# A nanobody against a viral glutaredoxin

A tyrosine stands out at this site, set between the two cysteines of the motif that glutaredoxins typically use for thiol–disulfide exchange. The target is a glutaredoxin from an unclassified Caudoviricetes virus, possibly one domain of a longer protein, and the binder is a nanobody (VHH).

Target sequence: MCYTLRADALFFMFEIYSKTGCGYCDRLMEFMDSRGIEYTEKKLGEDFIVEEFVNTFGRGSTFPRVKHDGELIGGMRETVLFLKQNNYV

Starting nanobody: QVQLQESGGGLVQAGSSLRLACAATGSSVSDYDIGWYRQAPGKQRGMVAIIMFGGITFYADSVKGRFTISRDNAKNTVYLQMNSLKPEDTATYYCHAESEGSYGLDSTEYGYWGQGTQVTVSS

A model of the two together, with the target as the first chain:
């Protein structure tokens, strides 16, 4: 059990892997903010590098990539479907 | 490649309604997430409304309850119904199409834009 004041204490929530200039990333976070859905943003060049992204998500992956409770949901479309199916919307 | 053509702009009085259309050619609108953006002189272009896969919609706070985005796959067209128009809605309105492929590691350009349609709301 992990008790921290950082987003890591919320790691059973959403993690959003983003990059600067990503409209999907911005919209997803804006939507989640408006609904009070907690998440941690991890930004390319600040929180991870390209090699880490490829190793974690695979070559050819697009932004965003989203995990929920440590499990990969997928990209923007998979995340939107996940939120809809789990009554976050 | 998708090409987008906006229509339906014009000069209207405050309180009026207007319906913008974004007609697509070259690809199906169902292959894209389609959005409306607007830009007034001296301001940055901002999101107005987006309709995504599965029918999920997003709206700017300033237009919630007044504007409705919809998609007609048979006509390959996305509409923006604009009700209770205000002078501050005056802007050039742009249609934009994007997909997951728009946001790869190597991407430097994001989606496809129409040429814009002017909406002017007089008080």
């Amino acid at each position: 059990m992990c008790y921290t004041l950082r987003a890591d204490a919320l790691f059973f929530m959403f993690e959003i892997y983003s990059k600067t200039g990503c409209g999907y990333c911005d919209r997803l976070m804006e939507f989640m903010d408006s609904r009070g859905i907690e998440y941690t943003e991890k930004k390319l060049g600040e929180d991870f590098i390209v090699e880490e992204f490829v190793n974690t998500f695979g070559r050819g992956s697009t932004f965003p990539r989203v995990k929920h409770d440590g499990e990969l949901i997928g990209g923007m479309r998979e995340t939107v479907l996940f939120l809809k199916q789990n009554n976050y919307v | 490649q998708v090409q987008l053509q906006e229509s339906g702009g014009g000069l209207v009085q405050a309180g009026s309604s207007l319906r913008l259309a974004c007609a697509a050619t070259g690809s199906s609108v169902s292959d894209y997430d389609i959005g409306w953006y607007r830009q007034a002189p001296g301001k940055q272009r901002g999101m107005v409304a987006i309709i995504m896969f599965g029918g999920i919609t997003f709206y700017a706070d300033s237009v919630k309850g007044r504007f409705t985005i919809s998609r007609d796959n048979a006509k390959n067209t996305v509409y923006l119904q604009m009700n209770s128009l205000k002078p501050e809605d005056t802007a050039t309105y742009y249609c934009h199409a994007e997909s997951e492929g728009s946001y790869g590691l190597d991407s430097t350009e994001y989606g496809y834009w129409g040429q814009g349609t002017q909406v002017t709301v007089s008080s």

All structures and binding outcomes here come from computation, and none from measurement. Numbering runs sequentially along each chain and follows no antibody scheme.

The tyrosine is Tyr24, on a target helix that also carries Arg27, Glu30 and Phe31. Another helix contributes Met76, Arg77, Val80 and Leu81, and loops supply Lys19, Thr62 and Phe63. The nanobody lays its CDR2 across the two helices and reaches the loops with CDR3. Each trial mutates the template, meaning the best design so far, and is judged against it.

## 1. I56L+G101R+Y110A

With I56L+G101R+Y110A, predicted binding is improved. In CDR2, Leu56 rests against the target's Val80 as isoleucine did. In CDR3, Arg101 finds no lasting partner, and Ala110 gives up the tyrosine's contact with target Gly21. Elsewhere, binder Met52, Phe58 and Glu100 gain contacts with target Tyr24, Arg27 and Thr62, respectively. The benefit may therefore be indirect, and no single mutation can claim it. All three enter the template.

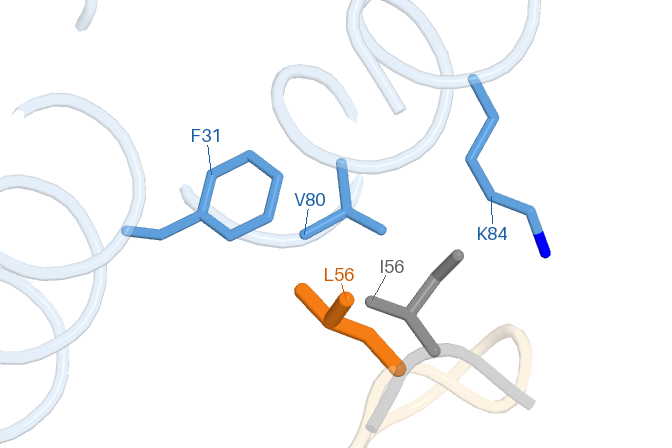
I56L beside target Phe31, Val80 and Lys84, with the old side chain gray, the new one orange and target residues blue. Each close-up shows one of several predicted models, with close polar atoms joined by dashes; the text counts only contacts that most of the models share.

## 2. F53E+Y103I

The modelled interaction gets weaker with F53E+Y103I. In CDR2, Phe53 lies against the target's Arg77 and Leu81, whereas glutamate only grazes Arg77 despite their opposite charges. In CDR3, Ile103 keeps the main-chain hydrogen bond with target Phe63 and touches Lys19 and Cys22, but loses the tyrosine's hold on Gly23 and Tyr24. The nanobody shifts, plausibly because two broad rings are gone, and the template stays.

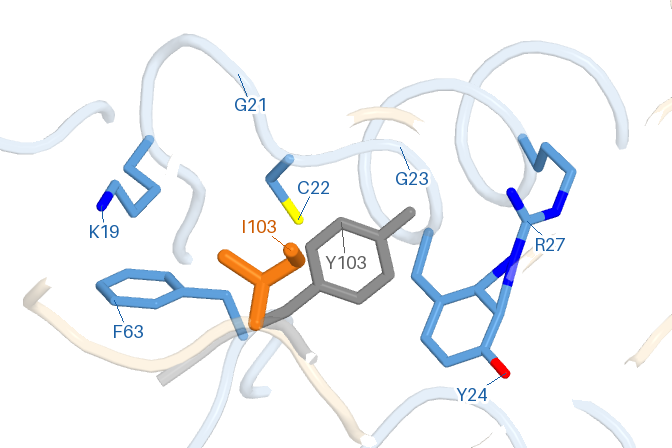
Y103I among target Lys19, Cys22, Gly23, Tyr24 and Phe63.

## 3. Y32R+F53E

Y32R+F53E is predicted to bind far worse. No reliable arrangement of the complex emerges, so the new contacts are unknown. In the template, Tyr32 of CDR1 brushes the target's Arg77, and an arginine there could repel it. Removing the binder's Phe53 ring again may add to the cost. Neither mutation is kept.

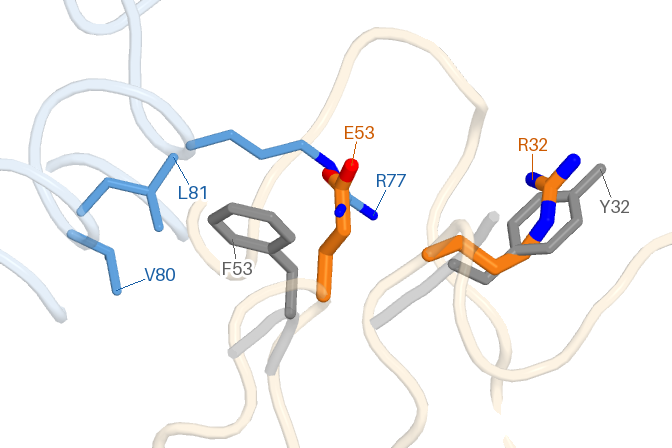
Y32R+F53E laid onto the template's pose, near target Arg77, Val80 and Leu81.

## 4. F58W+E100D+Y103H

Predicted binding is reduced by F58W+E100D+Y103H. Trp58 in CDR2 still meets the target's Phe31 but leaves Arg27. The shorter Asp100 in CDR3 loses glutamate's contacts with target Tyr24 and Arg77 and its hydrogen bonds to the backbone of Met76 and Arg77, while remaining near the like charge of Glu78. His103 retains target Tyr24 and the main-chain bond to Phe63, but not Cys22 or Gly23. Any of these losses could matter, and all three mutations are dropped.

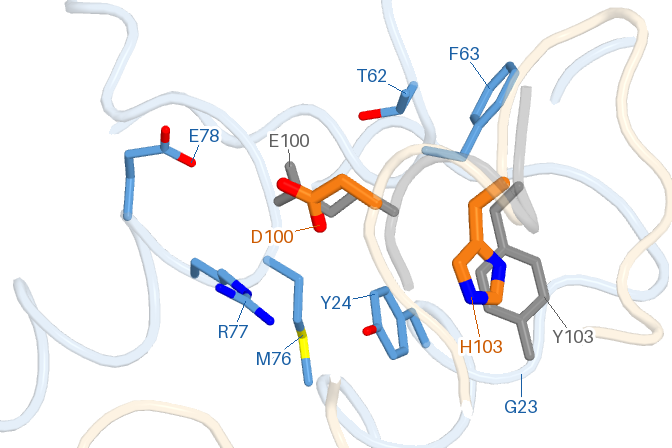
E100D+Y103H with target Gly23, Tyr24, Phe63, Met76, Arg77 and Glu78.

## 5. Y32W+S99N

Y32W+S99N leaves predicted binding essentially unchanged. Trp32 in CDR1 only skims the target's Arg77, and Asn99 in CDR3 only skims its Tyr24, just as their predecessors did. Binder Glu100 loses its packing against target Arg77 at no evident cost. Both mutated positions appear peripheral, and the template is retained.

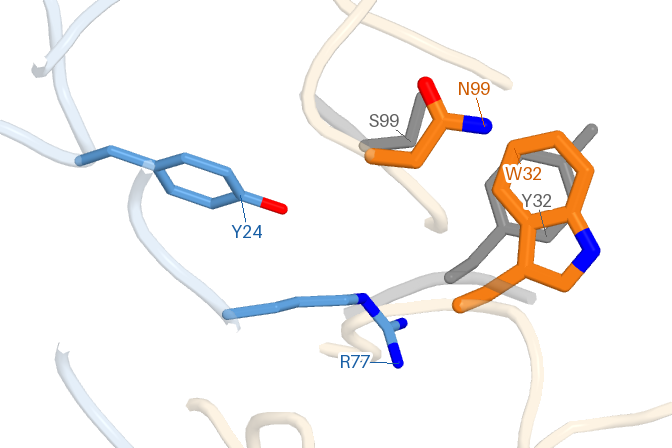
Y32W+S99N near target Tyr24 and Arg77.

## 6. G54L+S99T

With G54L+S99T, the modelled interaction gets much stronger. Gly54 in CDR2 offers only a backbone hydrogen bond to the target's Lys84. Leucine replaces this with side-chain packing against Val80, Leu81 and Lys84, and the neighboring binder Phe53 now reaches target Met76. Thr99 remains at the fringe of target Tyr24, while binder Glu100 gains a backbone hydrogen bond to that tyrosine and loses one to Met76.

Covering a nonpolar patch of helix is the likeliest explanation, although the leucine is not tested alone. Both mutations are carried forward.

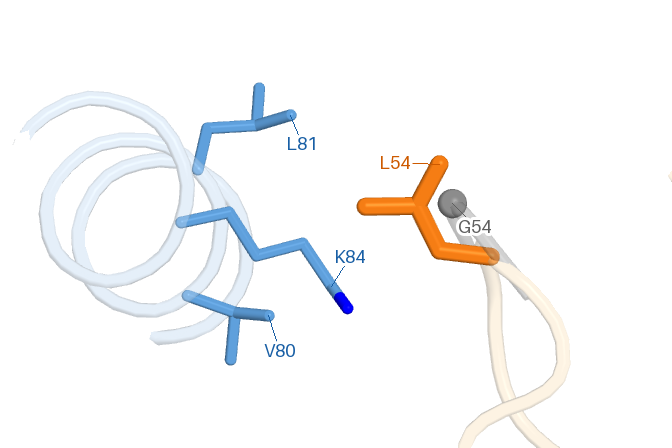
G54L facing target Val80, Leu81 and Lys84.

## 7. F53L+G104N

F53L+G104N is computed to be strongly unfavorable. The binder's Phe53 spans target Met76, Arg77 and Val80, but leucine makes no persistent contact, which suggests that hydrophobicity is insufficient without the ring's reach. Asn104 in CDR3 preserves glycine's backbone hydrogen bond to target Lys19 and adds nothing. The template stands.

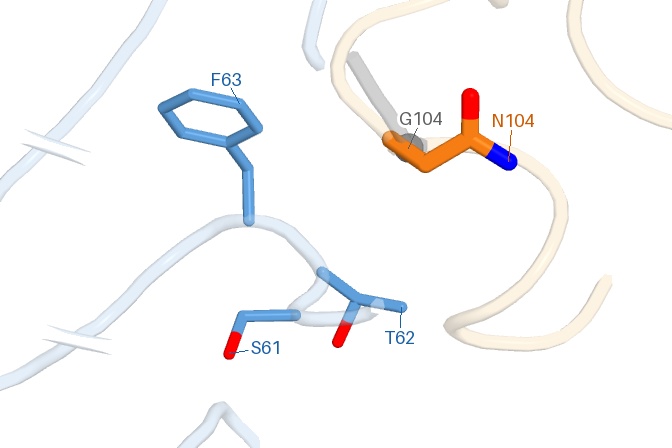
G104N beside target Ser61, Thr62 and Phe63.

## 8. S107P+G111R

The S107P+G111R variant is predicted to bind better. Both mutations lie in CDR3. Pro107 surrenders serine's hydrogen bond to the target's Lys19, and position 111 has no lasting target contact before or after. Binder Met52 gains target Arg27, while binder Leu54 loses target Lys84. These contacts do not readily explain the result, and an effect on loop shape is only a possibility. The pair joins the template.

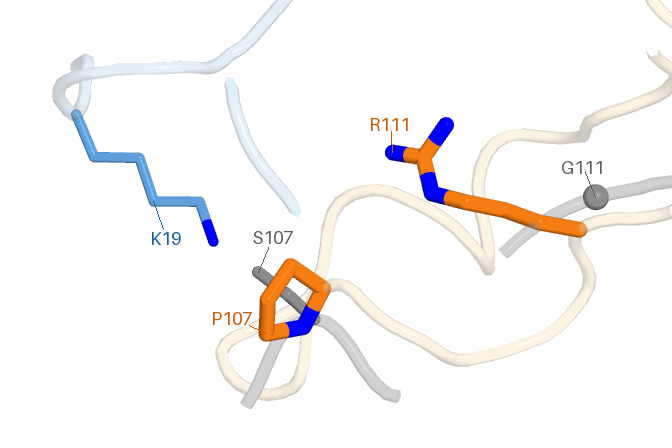
S107P+G111R shown with target Lys19.

## 9. F53Y+F58W

Predicted binding is sharply reduced with F53Y+F58W. The template's Phe53 touches target Tyr24, Met76 and Arg77, of which tyrosine keeps only Arg77. Trp58 gains a hydrogen bond to the backbone of target Arg27 and loses contact with Glu30. Binder Leu54 also parts from target Val80, so the larger rings may disturb the fit of CDR2 as a whole. Both are discarded.

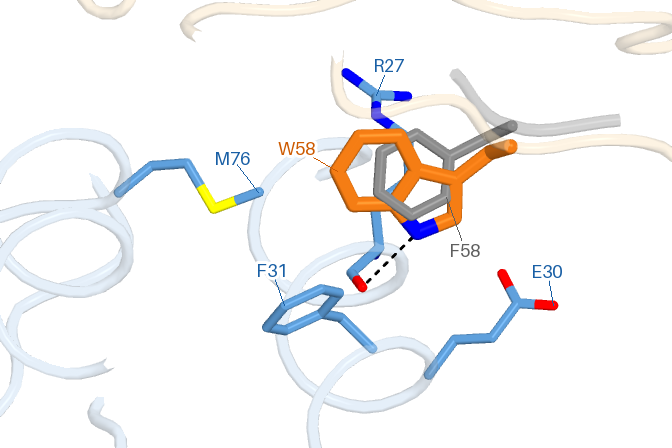
F58W against target Arg27, Glu30, Phe31 and Met76.

## 10. F53Y+T99I

F53Y+T99I makes the modelled interaction much weaker. Binder Tyr53 again holds only the target's Arg77, and binder Leu54 lifts away from target Val80 and Leu81. Ile99 stays marginal to target Tyr24, like threonine. The recurring pattern suggests that the added hydroxyl at position 53 is poorly accommodated. The template is unaltered.

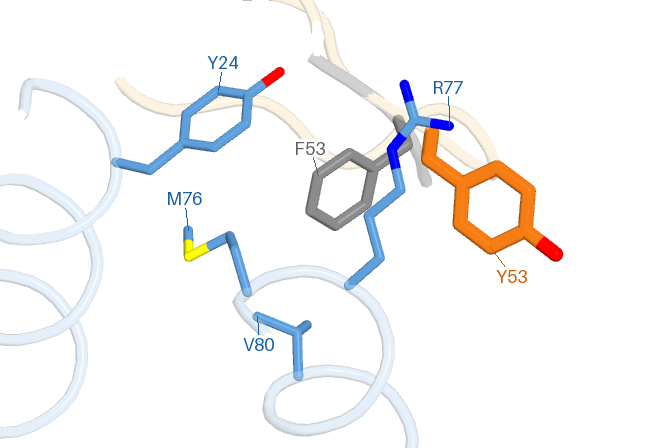
F53Y with target Tyr24, Met76, Arg77 and Val80.

## 11. L56F+R101T+L105I

The combination L56F+R101T+L105I is predicted to bind much worse. Phe56 keeps the target's Val80 but trades Phe31 for Lys84, and binder Phe53 and Leu54 lose target Met76 and Val80, respectively. Thr101, like arginine, hardly reaches target Thr62. Ile105 in CDR3 keeps leucine's contacts with target Val50 and Phe63 and adds the target's own Phe53. Crowding within CDR2 is one possible cause, and none of the three is adopted.

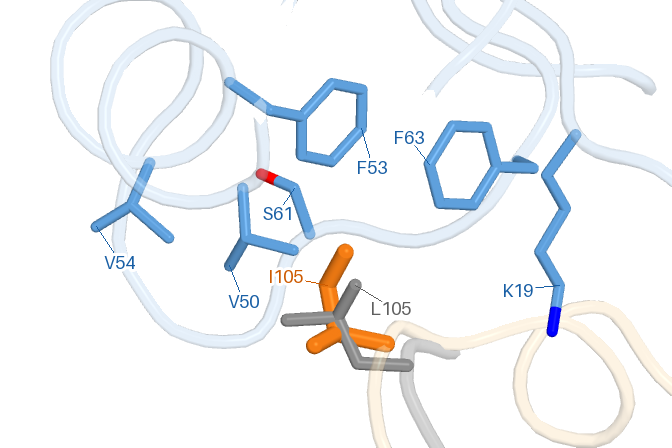
L105I facing target Val50, Phe53 and Phe63.

## 12. I50Y+M52Y+L105F

I50Y+M52Y+L105F is computed to be highly unfavorable. In CDR2, Tyr50 still touches the target's Arg27, and Tyr52 retains methionine's contacts with Tyr24, Arg27 and Met76 while adding a hydrogen bond to Arg27. Phe105 extends to the target's Phe53. Meanwhile, binder Phe53 loses target Met76, and binder Tyr103 loses its hydrogen bond to target Arg27. The contacts explain so large a decline poorly, though three bulkier residues could introduce strain. The template stays.

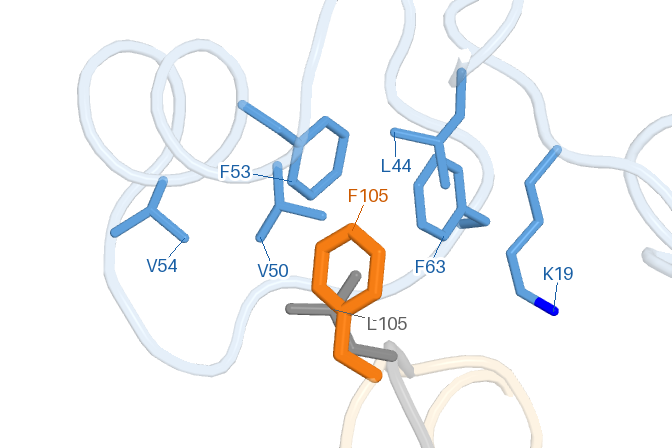
L105F near target Leu44, Val50, Phe53 and Phe63.

## 13. L56M+F58D

With L56M+F58D, predicted binding is greatly reduced. The binder's Phe58 covers target Arg27, Glu30, Phe31 and Met76, and aspartate holds none of them. Met56 keeps target Val80 but loses Phe31, and binder Met52 comes away from target Tyr24, Arg27 and Met76. A small charged group seems unable to replace the ring that bridges the two helices. Neither mutation is retained.

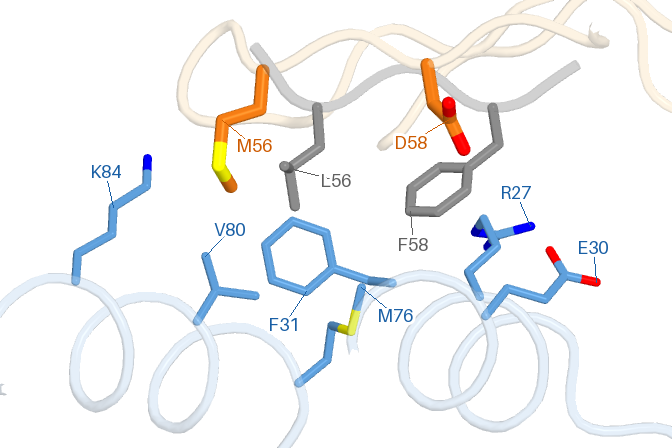
L56M+F58D with target Arg27, Glu30, Phe31, Met76 and Val80.

## 14. R101G+P107S

Predicted binding is about the same after R101G+P107S, which restores two starting residues. Binder positions 101 and 107 stay at the margins of target Thr62 and Lys19, respectively. Binder Tyr103 loses its hydrogen bond to target Arg27, so that bond appears dispensable. The result also cautions against crediting Arg101 or Pro107 with the earlier gains, though both remain in the template.

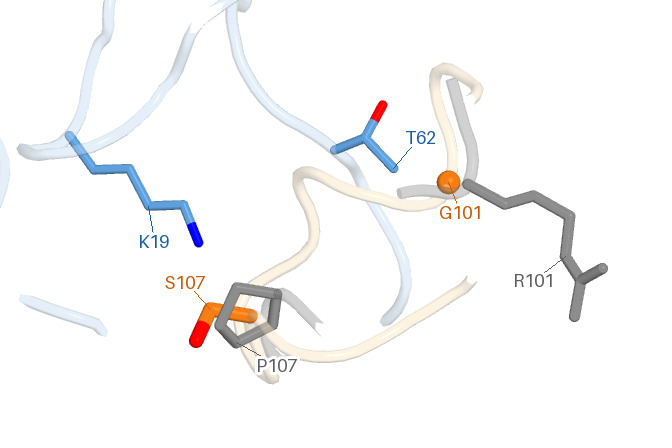
R101G+P107S near target Lys19 and Thr62.

## 15. D33W+F58K+Y103F

D33W+F58K+Y103F is predicted to bind far worse, and no dependable model of the complex results. Trp33 in CDR1 removes the aspartate that hydrogen-bonds to the target's Tyr24. Lys58 puts a positive charge where a ring lay against target Arg27 and Phe31, and Phe103 lacks the tyrosine hydroxyl. Their separate costs cannot be resolved, and all are set aside.

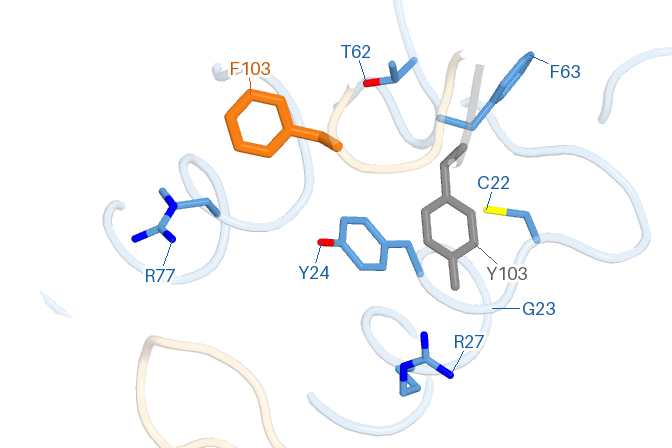
Y103F laid onto the template's pose, among target Cys22, Gly23, Tyr24, Arg27 and Phe63.

## 16. S102A+D106Y+A110G

The modelled interaction gets weaker with S102A+D106Y+A110G. None of these CDR3 positions holds the target in the template, and afterward only Tyr106 grazes it, at Val50. Binder Met52 and Leu56 lose target Arg27 and Val80, respectively, and binder Glu100 loses its backbone bond to target Tyr24. The effect seems indirect, perhaps through the loop's conformation. The template is kept.

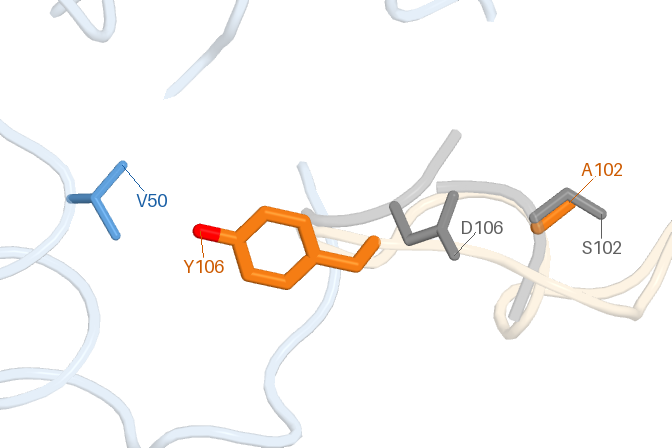
S102A+D106Y shown with target Val50.

## 17. D33N+L105M

D33N+L105M is computed to be very unfavorable. Asn33 keeps aspartate's hydrogen bond and packing with the target's Tyr24, and Met105 adds the target's Phe53 to leucine's partners, Val50 and Phe63. However, the salt bridge from binder Glu98 to target Arg27 disappears, as does the bond from binder Tyr103 to that arginine. Removing a negative charge near the target's arginines may contribute, but position 105 could also be responsible. Both mutations are dropped.

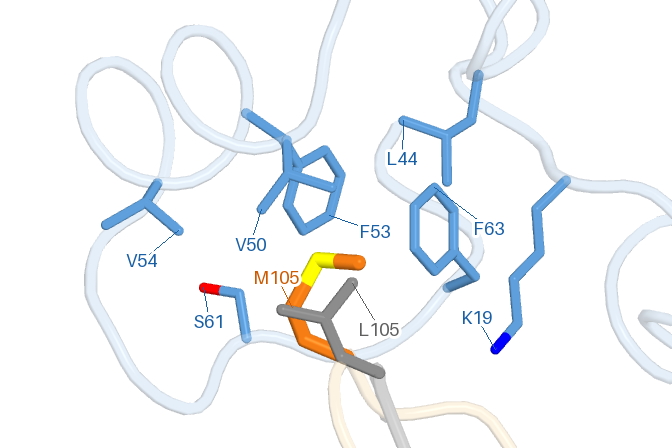
L105M beside target Val50, Phe53 and Phe63.

## 18. F58D+G104S

F58D+G104S leaves predicted binding much reduced. Asp58 again forfeits the ring's contacts, and here it sits near the like charge of the target's Glu30. Ser104 touches target Thr62 but loses glycine's backbone hydrogen bond to Lys19. Lost packing and charge repulsion are both plausible causes, and the template stands.

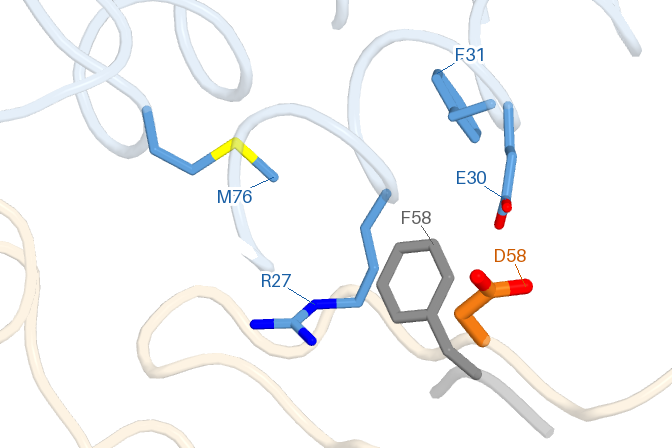
F58D facing target Arg27, Glu30, Phe31 and Met76.

## What the target wants from a binder

The best design comes from trial 8 and carries G54L+I56L+S99T+G101R+S107P+Y110A+G111R. It is predicted to bind far better than the starting nanobody, with a confidently modelled interface.

Final nanobody: QVQLQESGGGLVQAGSSLRLACAATGSSVSDYDIGWYRQAPGKQRGMVAIIMFLGLTFYADSVKGRFTISRDNAKNTVYLQMNSLKPEDTATYYCHAETERSYGLDPTEARYWGQGTQVTVSS

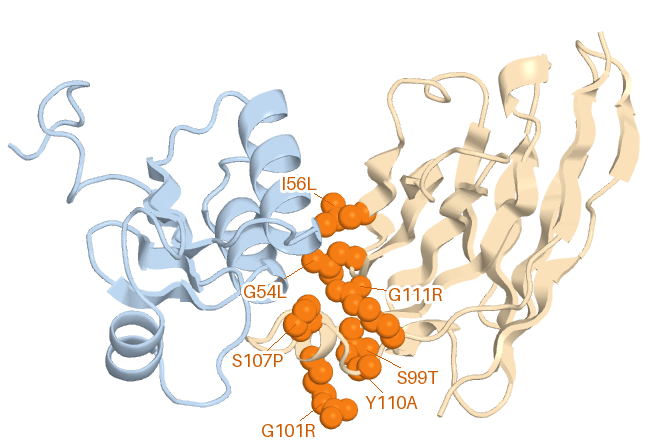
The final complex, with the target pale blue, the binder pale orange and the side chains that differ from the start as orange spheres.

Across the target's two helices, the predictions favor a closely fitted nonpolar CDR2. The binder's Phe53 lies against target Tyr24, Met76 and Arg77, and its Phe58 against Arg27, Glu30, Phe31 and Met76. Leucines at binder positions 54 and 56 cover target Val80, Leu81 and Phe31, while binder Ile50 and Met52 meet target Arg27.

Around the target's Tyr24, the favored design combines rings with acidic partners. Binder Asp33 hydrogen-bonds to the tyrosine, and binder Tyr103 lies along target Cys22 to Tyr24 while pairing its backbone with Phe63. Salt bridges join binder Glu98, Glu100 and framework Lys64 to target Arg27, Arg65 and Glu30, respectively. Binder Gly104 bonds through its backbone to target Lys19, and binder Leu105 fits against target Val50 and Phe63.

Because every trial combines mutations, the lessons for single positions are inferences. The predictions discourage charge at binder positions 53 and 58, and even close substitutes for their phenylalanines. They also disfavor every variant that alters Asp33, Tyr103, Gly104 or Leu105, and those with added rings at 50, 52 or 56. Binder positions 99, 101 and 107 look more tolerant. Overall, the predictions favor covering the target's nonpolar patch with side chains just large enough to fit, while keeping the aromatic and acidic contacts around them.